A tyrosine in a helix, flanked by lysines, marked one side of the binding site on this DUF6318 domain-containing protein from an unclassified Aeromicrobium. Nearby lay hydrophobic strand residues and a loop bearing a histidine. The binder was a nanobody. Nothing here was measured: all structures and outcomes were computed.

Target sequence: MPPQASEDSPEGAAAFVKHYVDVFNYAAATGDVDELSRLSSPDCEGCQKYASKFRAIYSGGDRIAEKLWTLSDSDLLISRHMRVTAVINVNKGHGQTQPYKFNFDLPNEAPFVVEQLTLEETS

Starting nanobody: QVQLVETGGGLVQTGGSLRLSCKASGRTDGRYAMGWFRQAPGKERDFVAKINWSGSSTTYADSVKGRFTISRDNASNMVYLLMNNLKPEDTAVYYCAALEKDILLHYYAAAYDYWGQGTQVTVSS

Folding the sequences together gives this model.
Amino acid sequence: MPPQASEDSPEGAAAFVKHYVDVFNYAAATGDVDELSRLSSPDCEGCQKYASKFRAIYSGGDRIAEKLWTLSDSDLLISRHMRVTAVINVNKGHGQTQPYKFNFDLPNEAPFVVEQLTLEETS
Amino acid sequence: QVQLVETGGGLVQTGGSLRLSCKASGRTDGRYAMGWFRQAPGKERDFVAKINWSGSSTTYADSVKGRFTISRDNASNMVYLLMNNLKPEDTAVYYCAALEKDILLHYYAAAYDYWGQGTQVTVSS
Repeated sequence: MPPQASEDSPEGAAAFVKHYVDVFNYAAATGDVDELSRLSSPDCEGCQKYASKFRAIYSGGDRIAEKLWTLSDSDLLISRHMRVTAVINVNKGHGQTQPYKFNFDLPNEAPFVVEQLTLEETS
Repeated sequence: QVQLVETGGGLVQTGGSLRLSCKASGRTDGRYAMGWFRQAPGKERDFVAKINWSGSSTTYADSVKGRFTISRDNASNMVYLLMNNLKPEDTAVYYCAALEKDILLHYYAAAYDYWGQGTQVTVSS
């Protein structure tokens, strides 16, 4: 994990989320969810759902061939209570990519883990 | 936990239409995204369509876009697949599937939590 991602600051929170996206993509590309799980709270339902499904896909003999998440540095917003909102271009497979807003809820201070990962839904 | 039962399959001529129905029962208080898959003989289950819990977002495989429409009625716990302009290559067993908490991995059958038993659709030339 990059040193900046461990800093107790808004910049540290942003760096942590960028690192988390890289770890997420590694888990998606390999089925190895160990680091993703380490950076995720056991109570983070969204995090655990992704980890579980990556394991299921790879144990079933399938693979995720394309990078799932693409995050632009300009697409992060840090709000109160250390919520980082990110616009992530999600590769849904078969050449279909769409932007989605995800909320990363972090502890109020370092060391960071993702306490909740949620997709903002339109009504 | 959740049981899914498909109905509405059958034999239809090329160019014809069918509407498949999927009834969800059991523990239906969750917010499920719902999908349709199909499996032709000797092939893997292929994604057909997905609808989110509210019905506000739908996704289709390229091979069915413009011909198939997914919809849902949450009051009756029903999901529908209206299939128009059917072709022989649409012949398959069609499966309804439910995904607890949409994580945008809808193309992968292994991502879905609950499955129906399937209904046969046969399109004659």

Numbering runs sequentially along each chain, without an antibody scheme. The nanobody initially engaged through CDR3, with I103 against the target's K49, Y50 and K53, and L104 against its V90, Y100 and L119. Each trial made replacements in the baseline, the best nanobody so far.

The first trial, I103M/H106F in CDR3, was predicted to tighten binding and became the baseline. M103 lay against the target's K49, Y50 and K53, as isoleucine had, while the binder's backbone hydrogen bond to Y50 passed from position 103 to D102. F106 kept histidine's contact with target K92. Phenylalanine may suit that lysine's hydrocarbon stem, but neither replacement was tested alone.

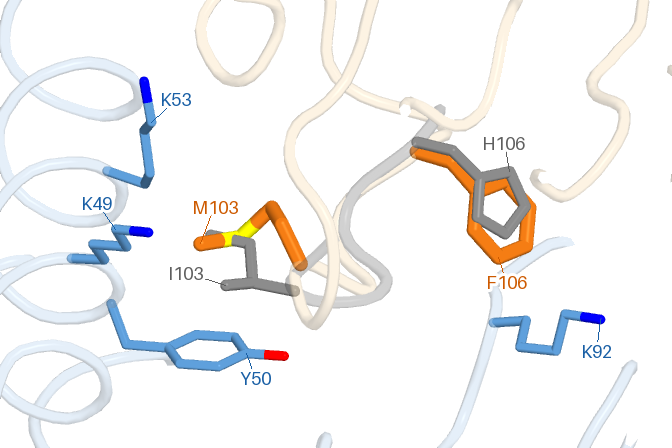
I103M/H106F beside target K49, Y50, K53 and K92, with old side chains in gray, new ones in orange and target residues in blue. Dashes in these pictures mark polar contacts in a single prediction; the text follows the consensus of the predictions, so the two can differ.

For Y107D/Y108S, the computed verdict was strongly destabilizing for binding. Y107 had rested against the target's K92 and H94, and Y108 against its I57, D62 and I64. The variant could not be placed reliably, perhaps because short polar side chains left those surfaces uncovered.

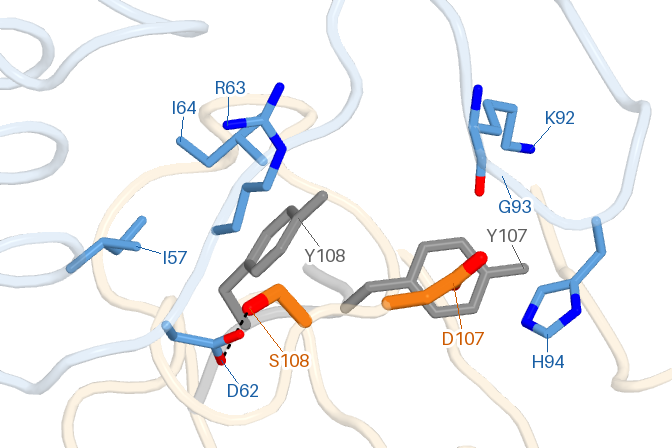
Y107D/Y108S with target I57, D62, I64, K92 and H94.

With F106L/Y108L, predicted engagement fell far below the baseline. The rings that had met target K92 and the patch around I57 and I64 both became leucine, and no dependable binding mode emerged. Hydrophobicity alone was apparently insufficient at one or both positions.

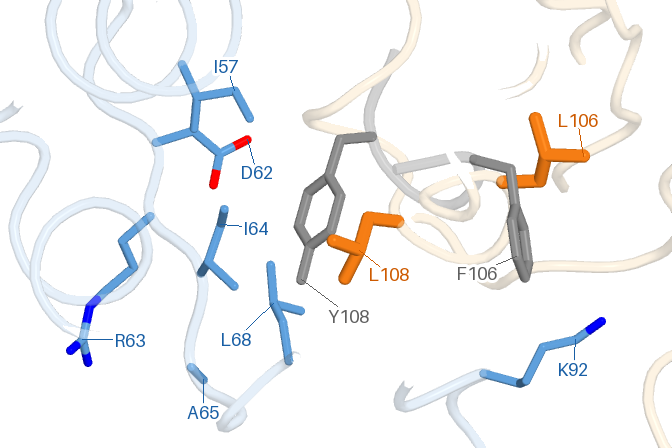
F106L/Y108L with target I57, D62, I64 and K92.

Set against the baseline, Y107G proved superior in modelled binding and was carried forward. Tyrosine's contacts with the target's K92 and H94 gave way to a hydrogen bond between the backbones of G107 and K92. The nanobody shifted, bringing its framework F47 and CDR2 T59 against H94, although its E100 lost a salt bridge to target K49. Removing the side chain plausibly let the main chain approach more closely.

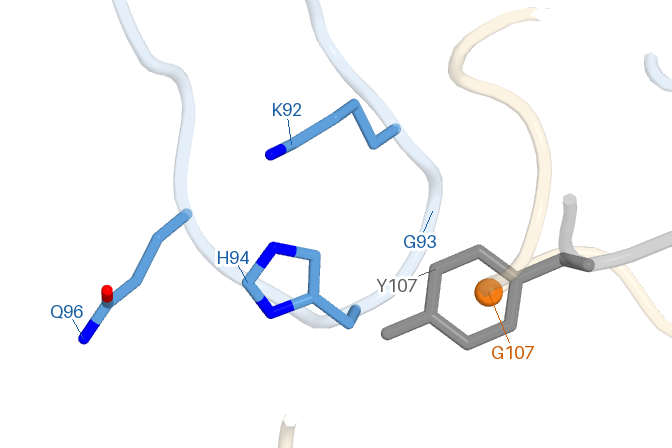
Y107G with target K92, G93, H94 and Q96.

Under L105W/Y108S, expected binding was much worse. L105 had touched target L68, while Y108 now lay among the target's I64, E66, L68, K92 and G93, hydrogen bonding to E66 and N91. The variant had no trustworthy placement. Tryptophan may have crowded the interface, and serine could hardly have matched tyrosine's reach.

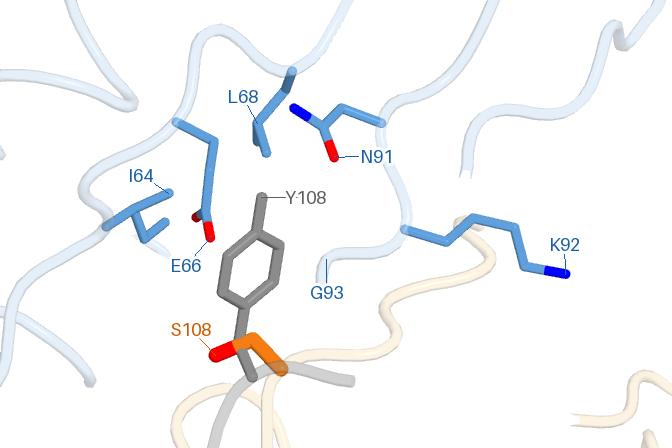
Y108S with target I64, E66, L68, N91, K92 and G93.

The L105Y variant was predicted to associate far less readily than the baseline. Leucine's contact with target L68 gave way to an unresolved complex. This single replacement showed that position 105 was sensitive by itself, possibly because it needed a compact, nonpolar side chain.

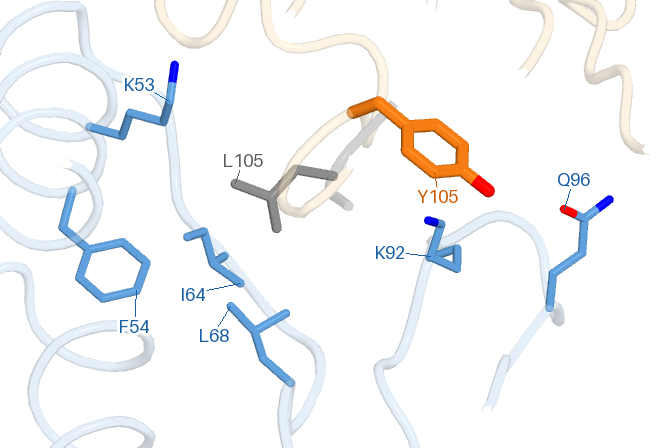
L105Y with target F54, I64, L68 and K92.

Adding S56T in CDR2 was expected to make no real difference to binding, and the baseline stayed. Neither serine nor threonine made lasting contact with the target, so the extra methyl group had little to act on.

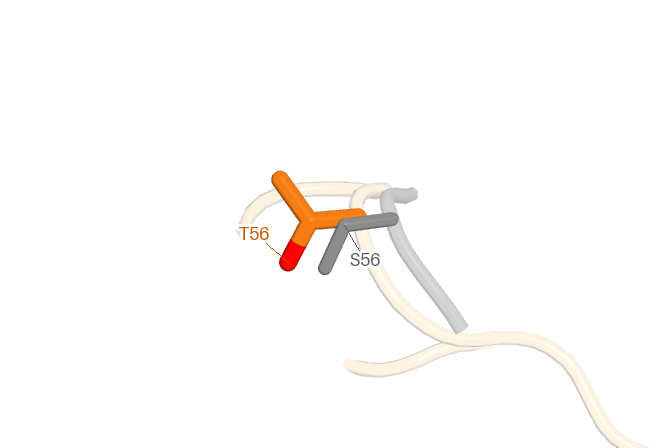
S56T, with no target residue near enough to be drawn.

G107D/D113F was judged strongly destabilizing for the modelled complex. G107 had bonded to the backbone of target K92, and D113 had formed a salt bridge with target K53. No convincing arrangement was found for the variant. Aspartate may have hindered the close backbone approach, and phenylalanine could not supply the lost charge.

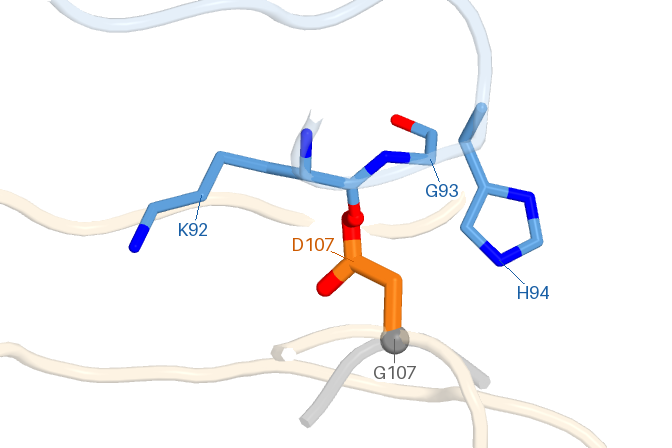
G107D with target K92, G93 and H94.

M103Q/L105Q sharply reduced predicted engagement. M103 had covered the target's K49, Y50 and K53, with a backbone hydrogen bond to Y50, and L105 had met its L68. The variant's position was uncertain. Glutamine resembles these residues in size, but burying its amide without partners is costly, which may explain the loss.

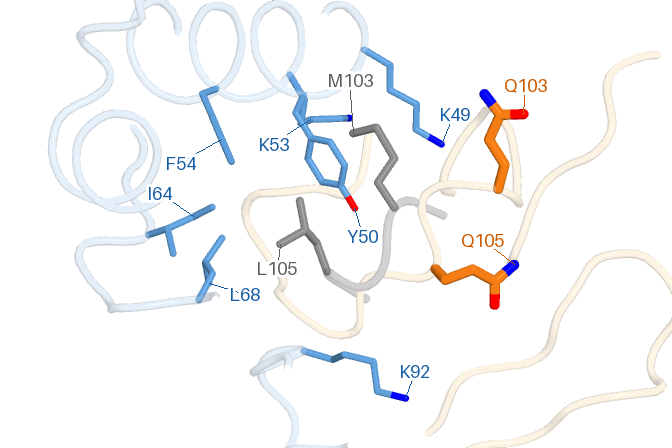
M103Q/L105Q, with the variant laid onto the earlier design's pose, beside target K49, Y50, K53 and L68.

Compared with the baseline, L99T/A110G in CDR3 was far superior in computed binding, and both replacements were kept. Position 99 had no persistent target contact before or after. A110 had leaned on the target's D62, whereas G110 only grazed its K53, A56 and I57. The nanobody shifted again: in CDR2, S57 gained a hydrogen bond to target Q98, and T59 left H94 to lie against and hydrogen bond with K92. The benefit therefore seemed indirect, perhaps through a reshaped CDR3, and could not be assigned to either replacement.

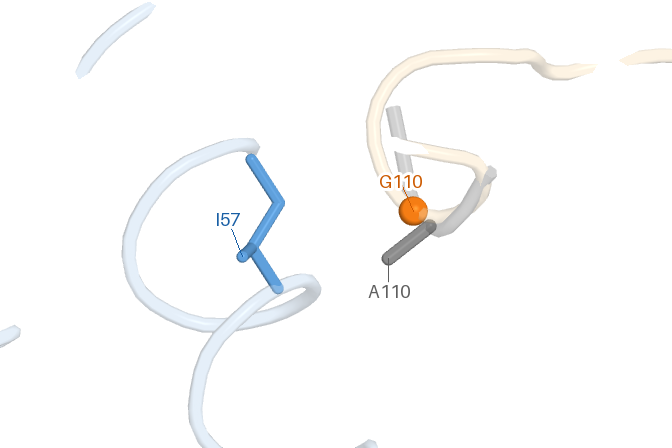
A110G beside target I57, with the old binder laid onto the new pose.

Under L104R/G110I, predicted binding was far worse. L104 had nestled among the target's V90, Y100, F102 and L119, its backbone bonded to Y50, while G110 had skimmed the helix. The variant settled into no credible orientation. Arginine would bring charge into a hydrophobic cluster, and isoleucine might obstruct the fit against the helix.

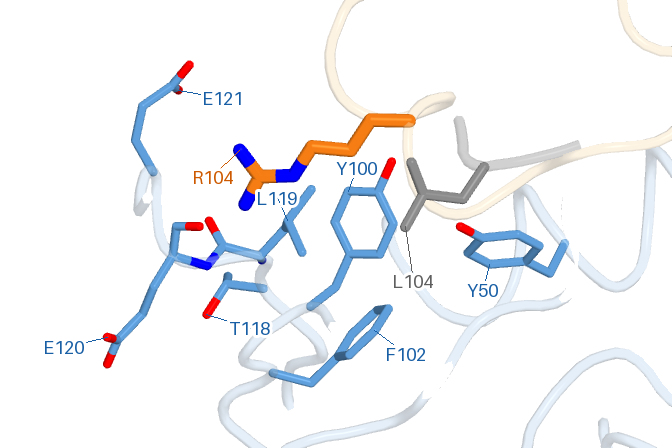
L104R, with the variant laid onto the earlier design's pose, beside target Y50, Y100, F102 and L119.

The M103L/A109S variant was expected to associate much less readily than the baseline. L103 kept methionine's contacts with the target's K49, Y50 and K53 and added a backbone hydrogen bond to Y50. Position 109 stayed clear of the target. Farther away, the binder's framework Y60, D62 and K65 lost hydrogen bonds to target Q96 and H94. The local contacts did not explain so large a drop.

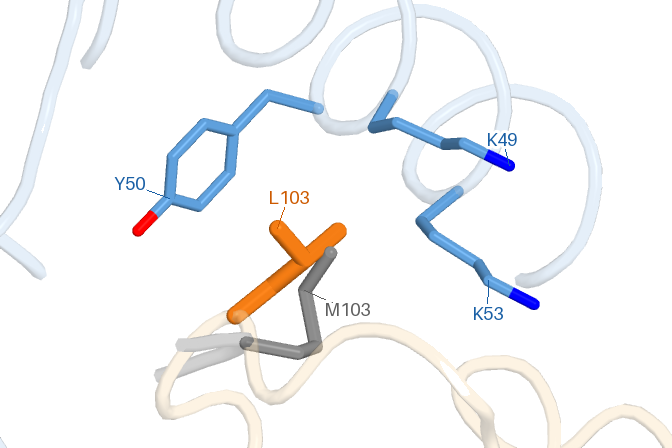
M103L with target K49, Y50 and K53.

Adding L104E/L105F was predicted to weaken binding. E104 touched and hydrogen bonded to target Y100, but gave up leucine's contacts with V90, F102 and L119 and its backbone bond to Y50. L105 had by now sat against the target's Y50, K53 and F54, whereas F105 met Y50 and V90. The nanobody moved, and its T59 lost target K92. The new polar contacts apparently did not repay the lost hydrophobic fit.

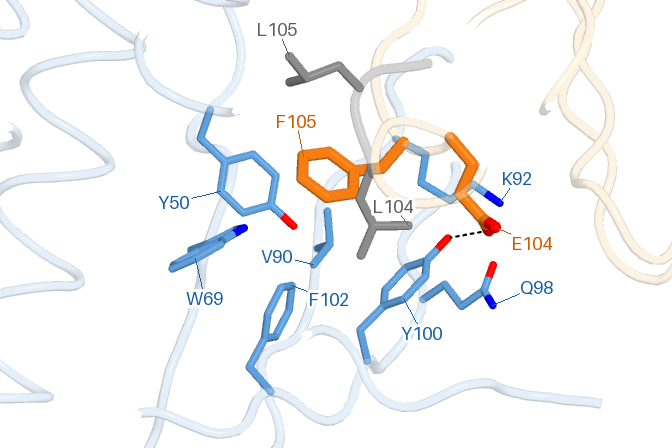
L104E/L105F with target Y50, V90, Y100 and F102.

For S57E/T58V in CDR2, the computed verdict was strongly destabilizing. S57 had hydrogen bonded to the target's K92 and Q98, while E57 bonded to Q98 and Y100 and lay against that ring. T58 had brushed target K92 and Q96, and V58 brushed only K92. The binder's K65 also lost its hold on H94 and Q96. The longer glutamate may have disturbed this polar network, though valine could have contributed.

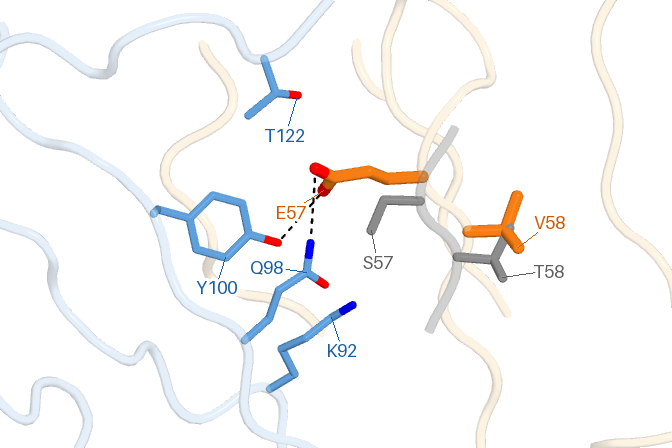
S57E/T58V with target K92, Q98 and Y100.

T59S/F106Y greatly reduced modelled engagement. T59 had rested on target K92 and hydrogen bonded to it, whereas S59 touched Q96 instead. Y106 kept phenylalanine's contact with K92, but the binder's D62 and K65 lost their bonds to target H94. Threonine's methyl group may have helped seat CDR2, although the added hydroxyl at 106 could not be ruled out.

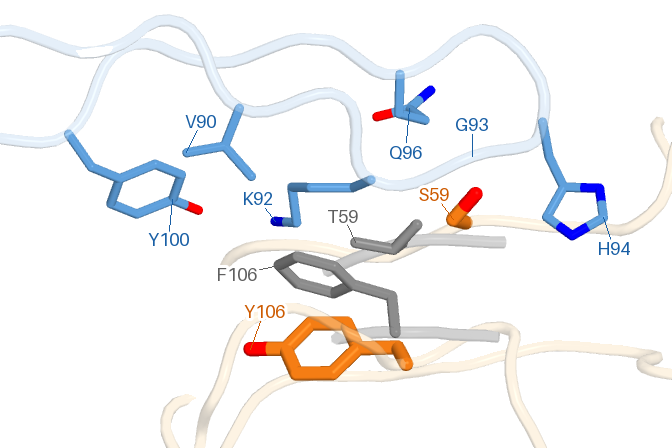
T59S/F106Y with target K92, H94 and Q96.

The best design overall carried L99T/I103M/H106F/Y107G/A110G. It was predicted to bind far better than the starting nanobody, with a confidently modelled interface.

Final nanobody: QVQLVETGGGLVQTGGSLRLSCKASGRTDGRYAMGWFRQAPGKERDFVAKINWSGSSTTYADSVKGRFTISRDNASNMVYLLMNNLKPEDTAVYYCAATEKDMLLFGYAGAYDYWGQGTQVTVSS

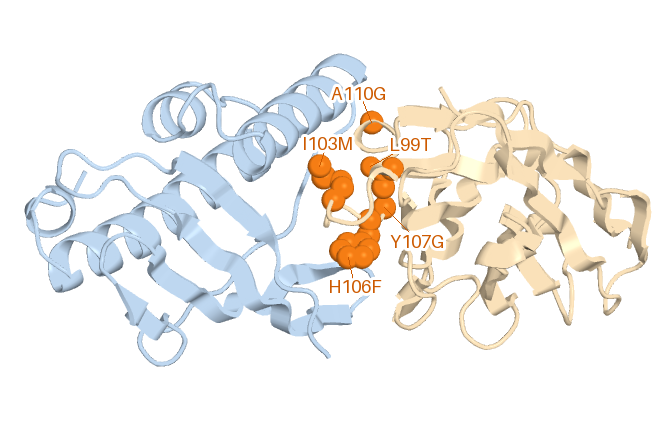
The whole final complex, with the target in pale blue, the binder in pale orange and side chains that differ from the start as orange spheres.

For this target, the predictions favored a hydrophobic CDR3 core: methionine at 103 against the target's K49, Y50 and K53, leucine at 104 among V90, Y100, F102 and L119, and leucine at 105 beside Y50 and F54. They also favored phenylalanine at 106 against target K92, tyrosine at 108 over I57 and I64, glycine at 107, and threonine at 99 together with glycine at 110.

Around that core, the preferred model paired the binder's E100, K101 and D113 with the target's K49, E121 and K53, respectively. The binder's small hydroxyl residues S57 and T59 held target K92, with S57 also reaching Q98, while its framework F47, Y60, D62 and K65 engaged H94 and Q96.

The predictions disfavored charge at 104, aromatic or polar residues at 105, loss of the ring at 108, and changes that loosened the framework's hold on target H94. Of these, only tyrosine at 105 was tested alone, so the others remained inferences from paired replacements.